Mutating a minibinder against an IrrE N-terminal-like domain-containing protein

Target sequence (IrrE N-terminal-like domain-containing protein): MNHITKPKIRIDCMTAVVYVDGRDTGIKGIYNKPANVVFVDAYLNDIDKKKVTYHEMGHINHTETDYKYHRERCELQADRNMIHHLLKEELSHWDNIEDFNYVHFMEKYELTSLADESMVIEEFYNLAKII

Starting minibinder sequence: NEEEEKEKIYEKFLQFQFKLVVAYRETGDKSFVQKEGDEFLEELKKEYNTEEAKKQIEEMKEAFKKLFQ

Modelled complex:
């Protein structure tokens, strides 16, 4: 069992990722804009750590005003950021994009809503056009 | 040793800061978050009471204060 007692810092565009014990909070992760830090629960499994990290990083450009008045939109944008980066990483493993199966992708990352599916399909199409 | 002590102080505050950020999102109360952080760091001086630990904690208090201005 990997117990992380020391914060692990990852710098992505100057944003730090810090692992903490979040089990008692009911919160898997949270972006702290003043410090430009993403906190992630160290006790999540590896898939959930990745999902939460990319989701919370999707809040980097959200202001307190955006979140106060447009919370649902901000959350959808954060989910799209998560899906974008997970897809980009998964697609890098395929020499032939035709072998990629987005339904299996959604199962692997436990993406179950119609909104998730819509975003996955859109992001896959966008990434496939660039590749 | 001194480096291990510095890391432990930092880790304990980062863990507590996570809880403060969650509380801030729930309440919107900057003065509460600032007060709780300052109090936590003052209590930490009781556990880590060398002159170097106290100096580190004061520097952390000043940095934390600037984050929530």
């Amino acid at each position: 069992m990997n117990h992380i007692t020391k914060p692990k810092i990852r710098i992505d565009c100057m944003t730090a990722v810090v692992y903490v014990d979040g089990r008692d909070t009911g919160i898997k992760g949270i972006y702290n804009k003043p410090a430009n830090v993403v906190f992630v629960d160290a006790y999540l499994n590896d898939i959930d750590k990745k999902k939460v990290t990319y989701h919370e990083m999707g809040h980097i450009n959200h202001t307190e005003t955006d979140y106060k008045y447009h919370r649902e939109r901000c959350e959808l944008q954060a989910d799209r950021n998560m899906i974008h980066h997970l897809l980009k990483e998964e697609l890098s493993h395929w020499d032939n994009i035709e072998d990629f199966n987005y339904v299996h992708f959604m199962e692997k990352y436990e993406l179950t809503s119609l909104a998730d599916e819509s975003m996955v399909i859109e992001e896959f199409y966008n990434l496939a056009k660039i590749i | 040793n001194e480096e291990e002590e510095k890391e432990k102080i930092y880790e304990k505050f980062l863990q507590f800061q996570f809880k403060l950020v969650v509380a801030y999102r729930e309440t919107g109360d900057k003065s509460f978050v600032q007060k709780e952080g300052d109090e936590f760091l003052e209590e930490l001086k009781k556990e880590y009471n060398t002159e170097e630990a106290k100096k580190q904690i004061e520097e952390m208090k000043e940095a934390f204060k600037k984050l929530f201005q």

All structures and effects described here are computed predictions, and none has been verified by measurement.

The first trial introduced E7L+V22L into the binder's first helix, and predicted binding was much weaker. Glu7 had made no steady contact, while Val22 had rested against the target's Ile27 and Ile30. The mutant could not be placed reliably on the target. Leucine's longer reach may have suited position 22 poorly, although E7L could also have been responsible.

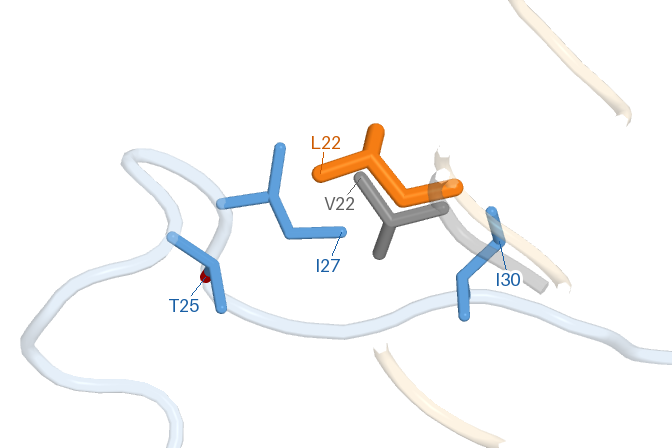
V22L beside target Thr25, Ile27 and Ile30, with the old side chain in gray, the new one in orange and target residues in blue. These views use one predicted model apiece and draw its polar contacts as dashes; the text counts only contacts that most of the models share.

Q15R+F18H, also in the first helix, greatly weakened predicted binding. Gln15 had touched target Val20 and hydrogen-bonded to the backbone of Asp21. Phe18 had lain across target Val20, Gly22, Thr25, Ile27, Ile30 and Phe39, a largely nonpolar patch of strands and loops. No dependable complex emerged, plausibly because histidine was too small and polar to cover that patch.

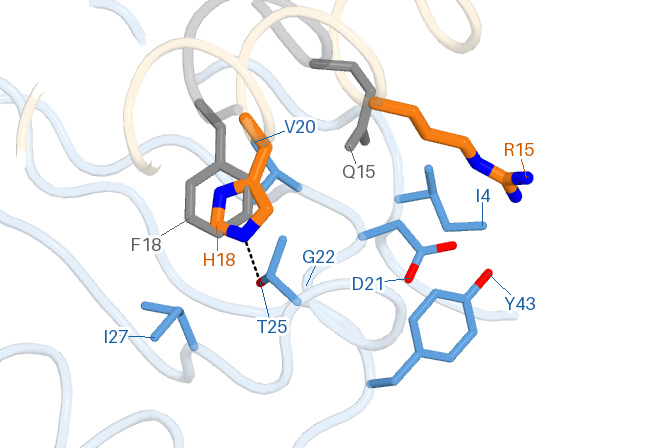
F18H and Q15R near target Val20, Asp21, Gly22, Thr25 and Ile27.

With L14N+Q15N, predicted binding became much stronger. Asn14 touched target Val18 as leucine had, and Asn15 kept the hydrogen bond to the Asp21 backbone without leaning on Val20. In the binder's third helix, Lys66 reached target Ala35, while Leu67 left Ala35 and formed a hydrogen bond from its own backbone to Asn32. Compact polar side chains may have let the binder settle differently, though neither mutation was tested alone. This design became the parent sequence.

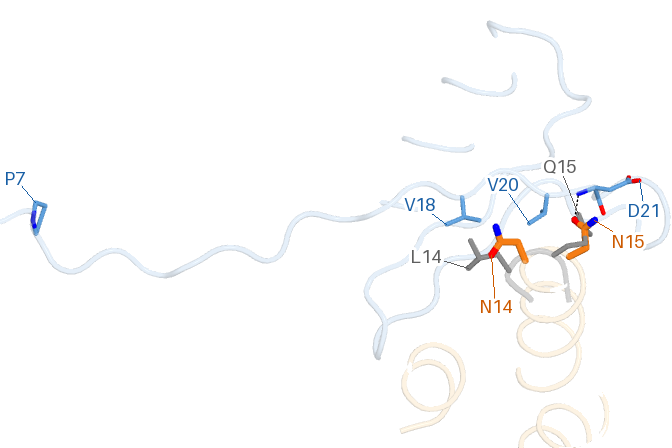
L14N and Q15N beside target Pro7, Val18, Val20 and Asp21.

N15K+V21K gave weaker predicted binding. Lys15 traded the backbone hydrogen bond for a salt bridge with target Asp21, and Lys21, further along the first helix, touched target Ile30 and Asn32 as valine had. Binder Leu67 lost its hold on Asn32 and Phe39. A long, charged side chain at position 21 may have disturbed this shared surface, and the parent sequence was kept.

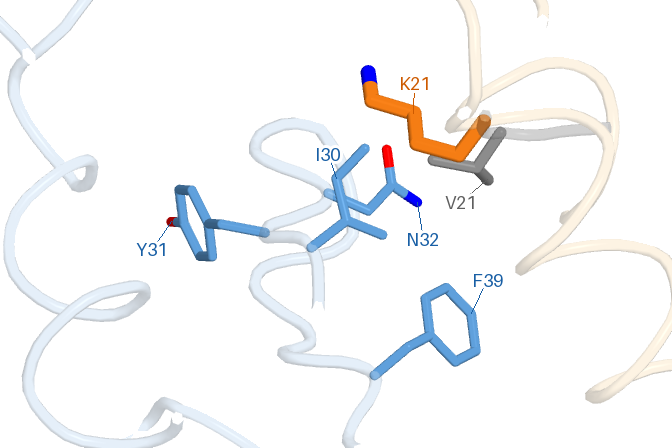
V21K beside target Ile30, Tyr31, Asn32 and Phe39.

The next trial, F18L+L67V, sharply reduced predicted binding. Both mutations shrank hydrophobic side chains that had touched target Phe39, and the model found no convincing arrangement of the two proteins. Keeping these positions nonpolar was not enough, which suggested that size and shape mattered at one or both.

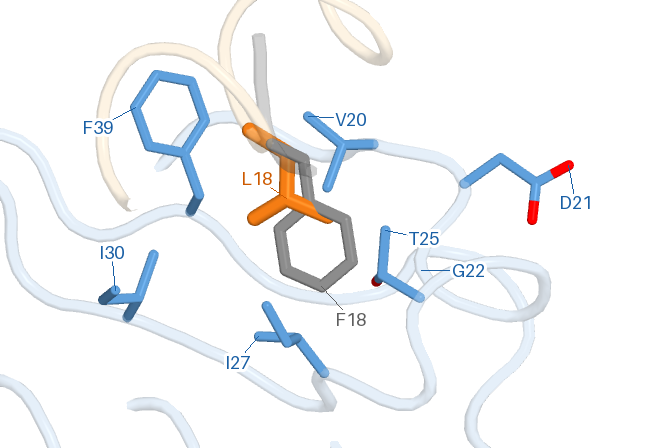
F18L among target Val20, Gly22, Thr25, Ile27, Ile30 and Phe39.

Predicted binding was much weaker with N14H+L67A. His14 still touched target Val18, but Ala67 lay against Pro34 and Ala35, without leucine's packing on Asn32 and Phe39 or its hydrogen bond. Binder Lys66 also left Ala35. The third helix appeared to have lost its footing, although the histidine could have contributed.

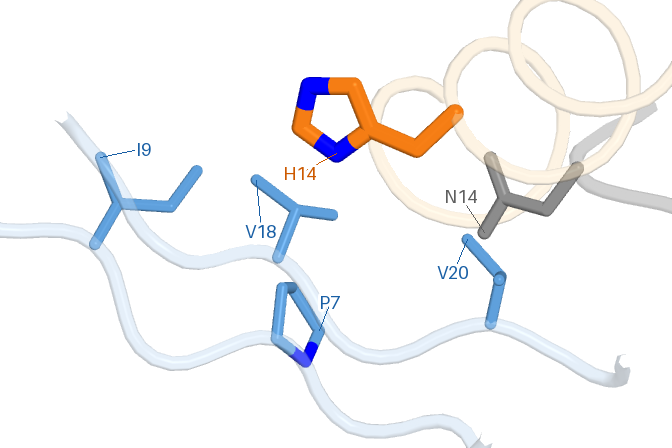
N14H near target Pro7, Ile9, Val18 and Val20.

F18L+L67A likewise left predicted binding far weaker than for the parent sequence. With the aromatic ring gone from the first helix and only a methyl group at position 67, the binder had no well-defined position on the target. Too little side chain probably remained to cover the surface around target Phe39.

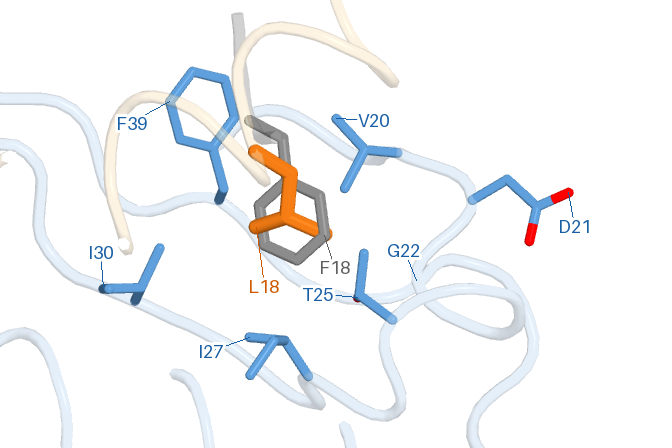
F18L facing target Val20, Ile27, Ile30 and Phe39.

For K19Y+Y24K, both in the first helix, the prediction was much weaker binding. Lys19 had formed a salt bridge with target Asp24, whereas Tyr19 found no steady partner. Binder Tyr24 had only grazed target Glu64, and Lys24 formed a salt bridge with it. That new charge pair evidently did not compensate, and the cost could have come from losing the original pair, the ring at position 24, or both.

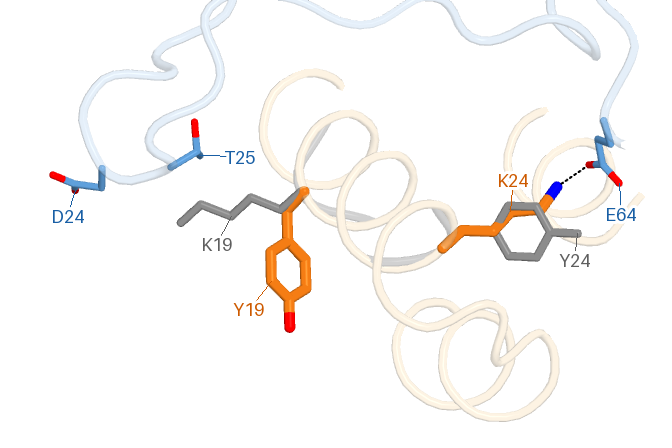
Y24K and K19Y with target Asp24, Thr25 and Glu64.

F18N+V22L caused a large fall in predicted binding. Phe18 and Val22 had both touched target Ile27, and after their replacement the complex could not be modelled with confidence. A small amide was a poor chemical match for the nonpolar patch under Phe18, so this trial said little about Leu22 itself.

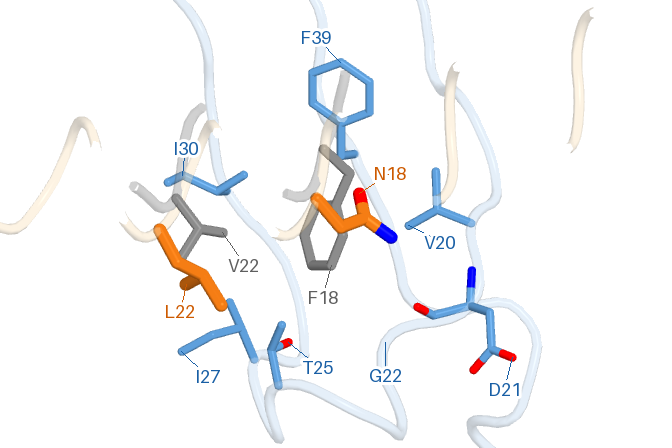
F18N and V22L laid onto the parent's pose, near target Val20, Thr25, Ile27, Ile30 and Phe39.

N14Y+L67A weakened predicted binding. Tyr14 kept the contact with target Val18, and binder Asn15 picked up Val20. Ala67 preserved the backbone hydrogen bond to target Asn32 but no longer packed against Asn32 or Phe39. That bond may explain why the loss was milder than with N14H+L67A, while the missing leucine side chain may explain why there was still a loss.

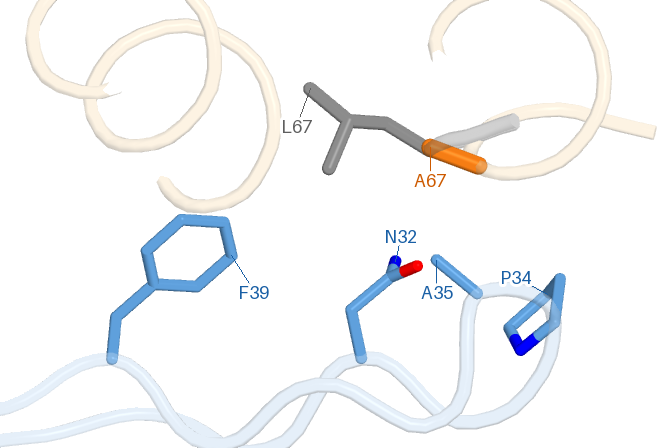
L67A beside target Asn32, Pro34, Ala35 and Phe39.

Combining K66R+L67F in the third helix made predicted binding much weaker. Arg66 gave up lysine's contact with target Ala35 and only brushed Pro34. Phe67 kept the hydrogen bond and the packing against Asn32 and Phe39, and also reached Ala35. These contacts did not readily explain so large a drop.

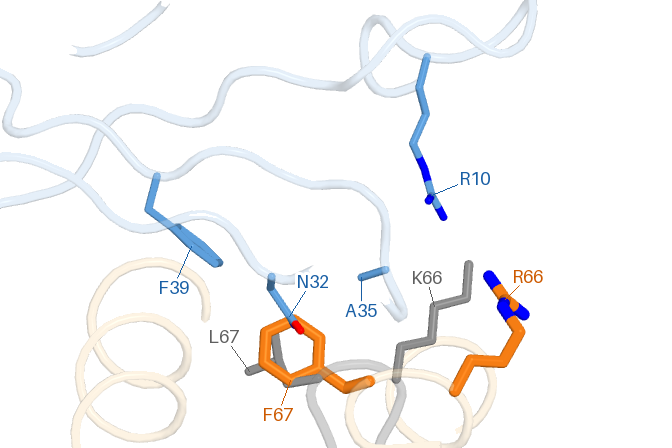
L67F and K66R near target Arg10, Asn32, Ala35 and Phe39.

E2M+K45R left predicted binding essentially unchanged. Position 2 in the first helix and position 45 in the second made no steady target contact before or after mutation. Binder Tyr10 gained a contact with target Pro7, to no evident benefit, and the mutations were not retained.

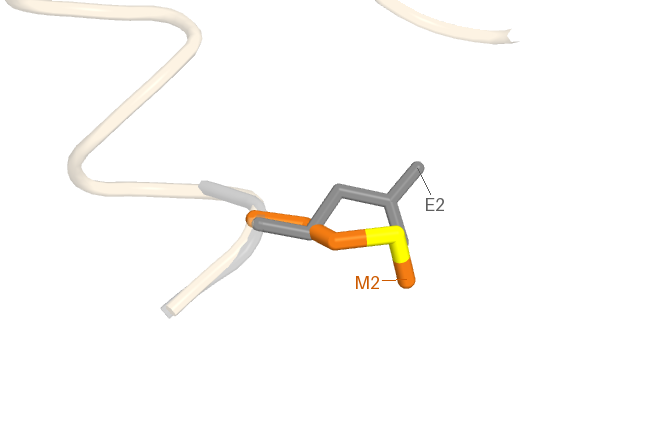
E2M with the parent laid onto the new pose, and no target residue close enough to be drawn.

N14L+F18Y produced far weaker predicted binding. The restored Leu14 touched target Val18. Tyr18 covered most of phenylalanine's patch and hydrogen-bonded to Thr25 and the backbone of Ile27, but binder Lys66 lost Ala35 and Leu67 stopped packing on Asn32. Accommodating the hydroxyl may have moved the binder, or Leu14 may have undone part of the earlier gain. In either case, extra hydrogen bonds did not ensure a better design.

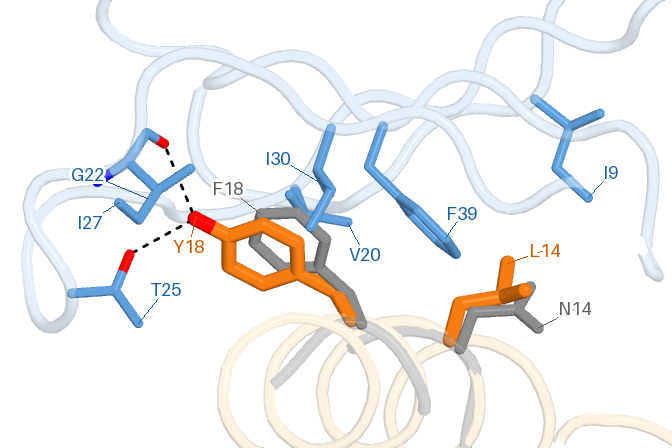
F18Y and N14L, with the parent laid onto the new pose, near target Ile9, Val20, Thr25, Ile27, Ile30 and Phe39.

After F18R+R25E, predicted binding was much weaker. Arg25, in the first helix, had packed against target Ile30 while lying near the like charge of Arg71. Glutamate could in principle have relieved that repulsion, but the mutant adopted no trustworthy pose. Placing a charged Arg18 on the nonpolar patch probably outweighed any such benefit.

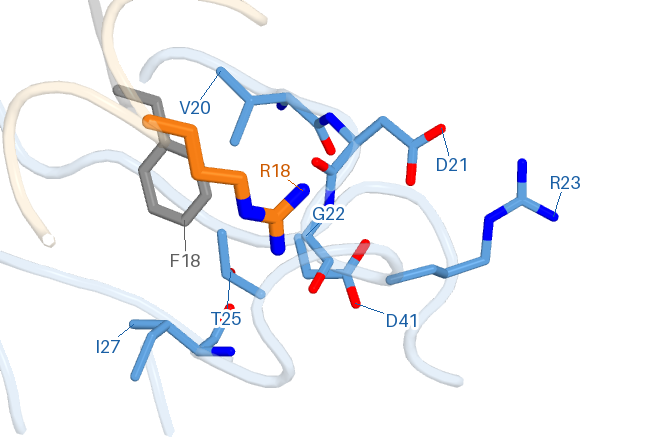
F18R laid onto the parent's pose, near target Val20, Asp21, Arg23, Ile27 and Asp41.

N15V+Q69F substantially weakened predicted binding. Val15 touched target Asp21 but had no polar group to bond with its backbone. At the binder's C-terminus, Phe69 made only glancing contact with target Pro34, like the glutamine before it. Binder Asn14 moved from Val18 to Val20, and Lys66 lost Ala35. The missing hydrogen bond was a plausible cause, consistent with the trial containing N15K.

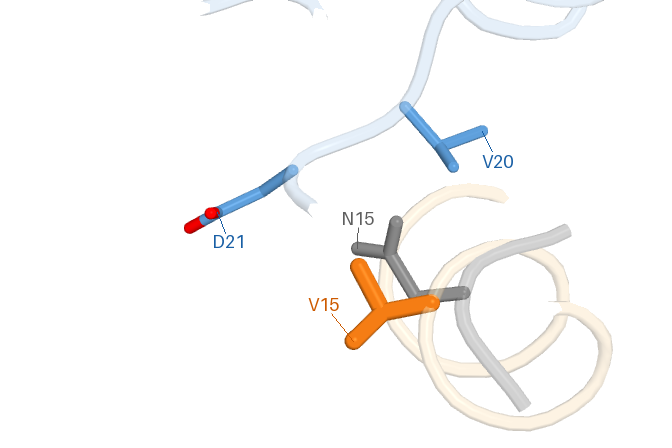
N15V beside target Val20 and Asp21.

With N14D+G37A, predicted binding stayed about the same. Asp14, similar in shape to asparagine, kept the contact with target Val18, while position 37 in the second helix remained without a steady contact. Binder Leu67 lost its packing on Phe39 at no clear net cost. Position 14 seemed to tolerate a small charged residue, but the parent sequence stayed in place.

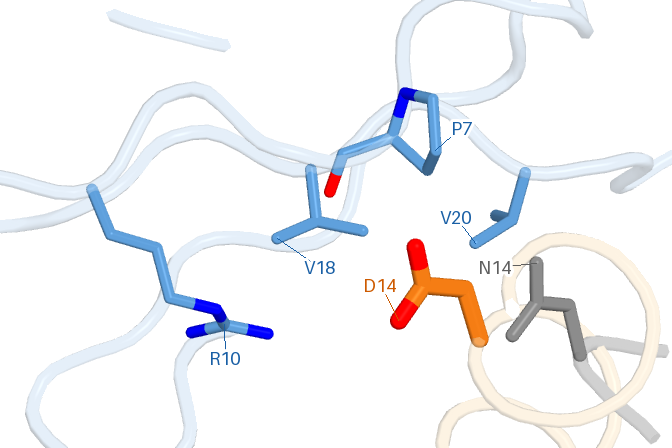
N14D near target Pro7, Arg10, Val18 and Val20.

F18I+V21S led to weaker predicted binding. Ile18 touched only target Ile27, leaving the rest of phenylalanine's patch. Ser21 kept valine's contacts and added a hydrogen bond to Asn32. The binder shifted, gaining a salt bridge from its Arg25 to target Glu56 but losing the Lys66 contact with Ala35 and the Leu67 hydrogen bond. The new polar contacts apparently could not replace what was lost.

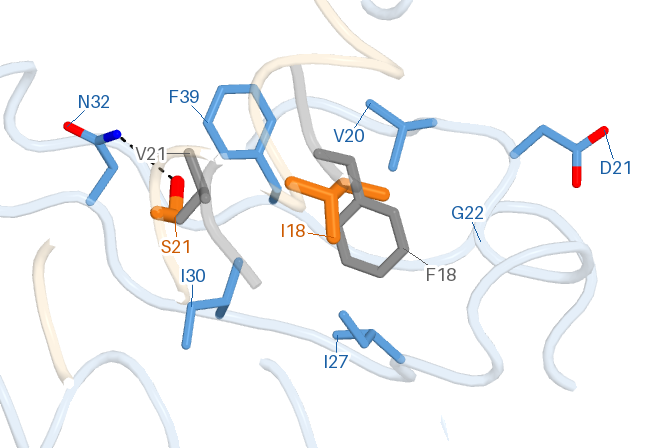
F18I and V21S near target Val20, Ile27, Ile30, Asn32 and Phe39.

F13S+V22I strengthened predicted binding. Position 13 in the first helix had no steady target contact with either side chain. Ile22 kept valine's contact with target Ile27 and extended to Thr25. Isoleucine adds a carbon while preserving valine's branching next to the backbone, which may have suited this loop better than leucine's shape, although an indirect effect of F13S could not be excluded. Both mutations were carried forward.

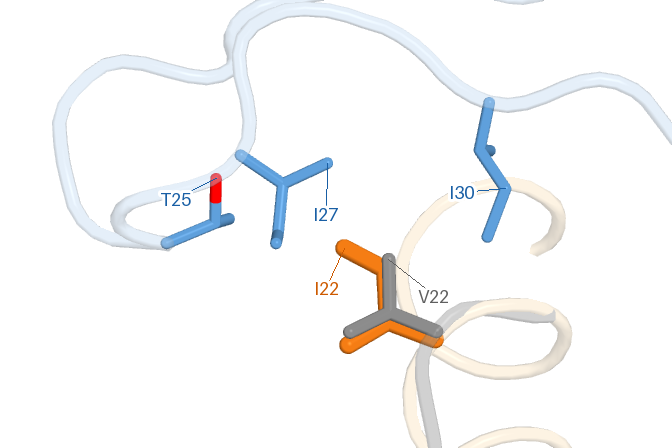
V22I beside target Thr25, Ile27 and Ile30.

The best design overall therefore carried F13S+L14N+Q15N+V22I. Its complex was modelled with confidence, and its predicted binding was much stronger than that of the starting design.

Final minibinder sequence: NEEEEKEKIYEKSNNFQFKLVIAYRETGDKSFVQKEGDEFLEELKKEYNTEEAKKQIEEMKEAFKKLFQ

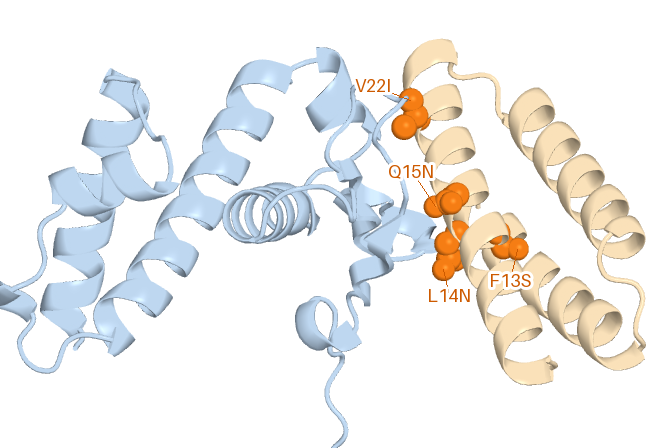
The whole final complex, with the target in pale blue, the binder in pale orange and side chains that differ from the start as orange spheres.

For this target, the predictions favored a first helix centered on Phe18, covering target Val20, Gly22, Thr25, Ile27, Ile30 and Phe39. Around it, they favored branched nonpolar residues, with Val21 against target Ile30 and Asn32 and Ile22 against Thr25 and Ile27. Compact polar residues suited the adjoining positions: asparagine or aspartate at 14 beside target Val18, and Asn15 bonding to the backbone of Asp21. In the third helix, the favored pair was Lys66 against target Ala35 and Leu67 packing on Asn32 and Phe39, with its backbone bonded to Asn32. Binder Gln17 against Phe39, Tyr24 bonding to Glu64 and Arg25 against Ile30 completed the modelled interface.

The predictions disfavored replacing Phe18, even with tyrosine, making Leu67 smaller or larger, putting leucine at 22, and giving up the hydrogen bond at 15. Because mutations came in pairs, these preferences were inferred from recurring patterns. New salt bridges and hydrogen bonds repeatedly failed to rescue predicted binding when existing contacts were lost, so the predictions favored preserving the nonpolar center and making modest changes at its edges.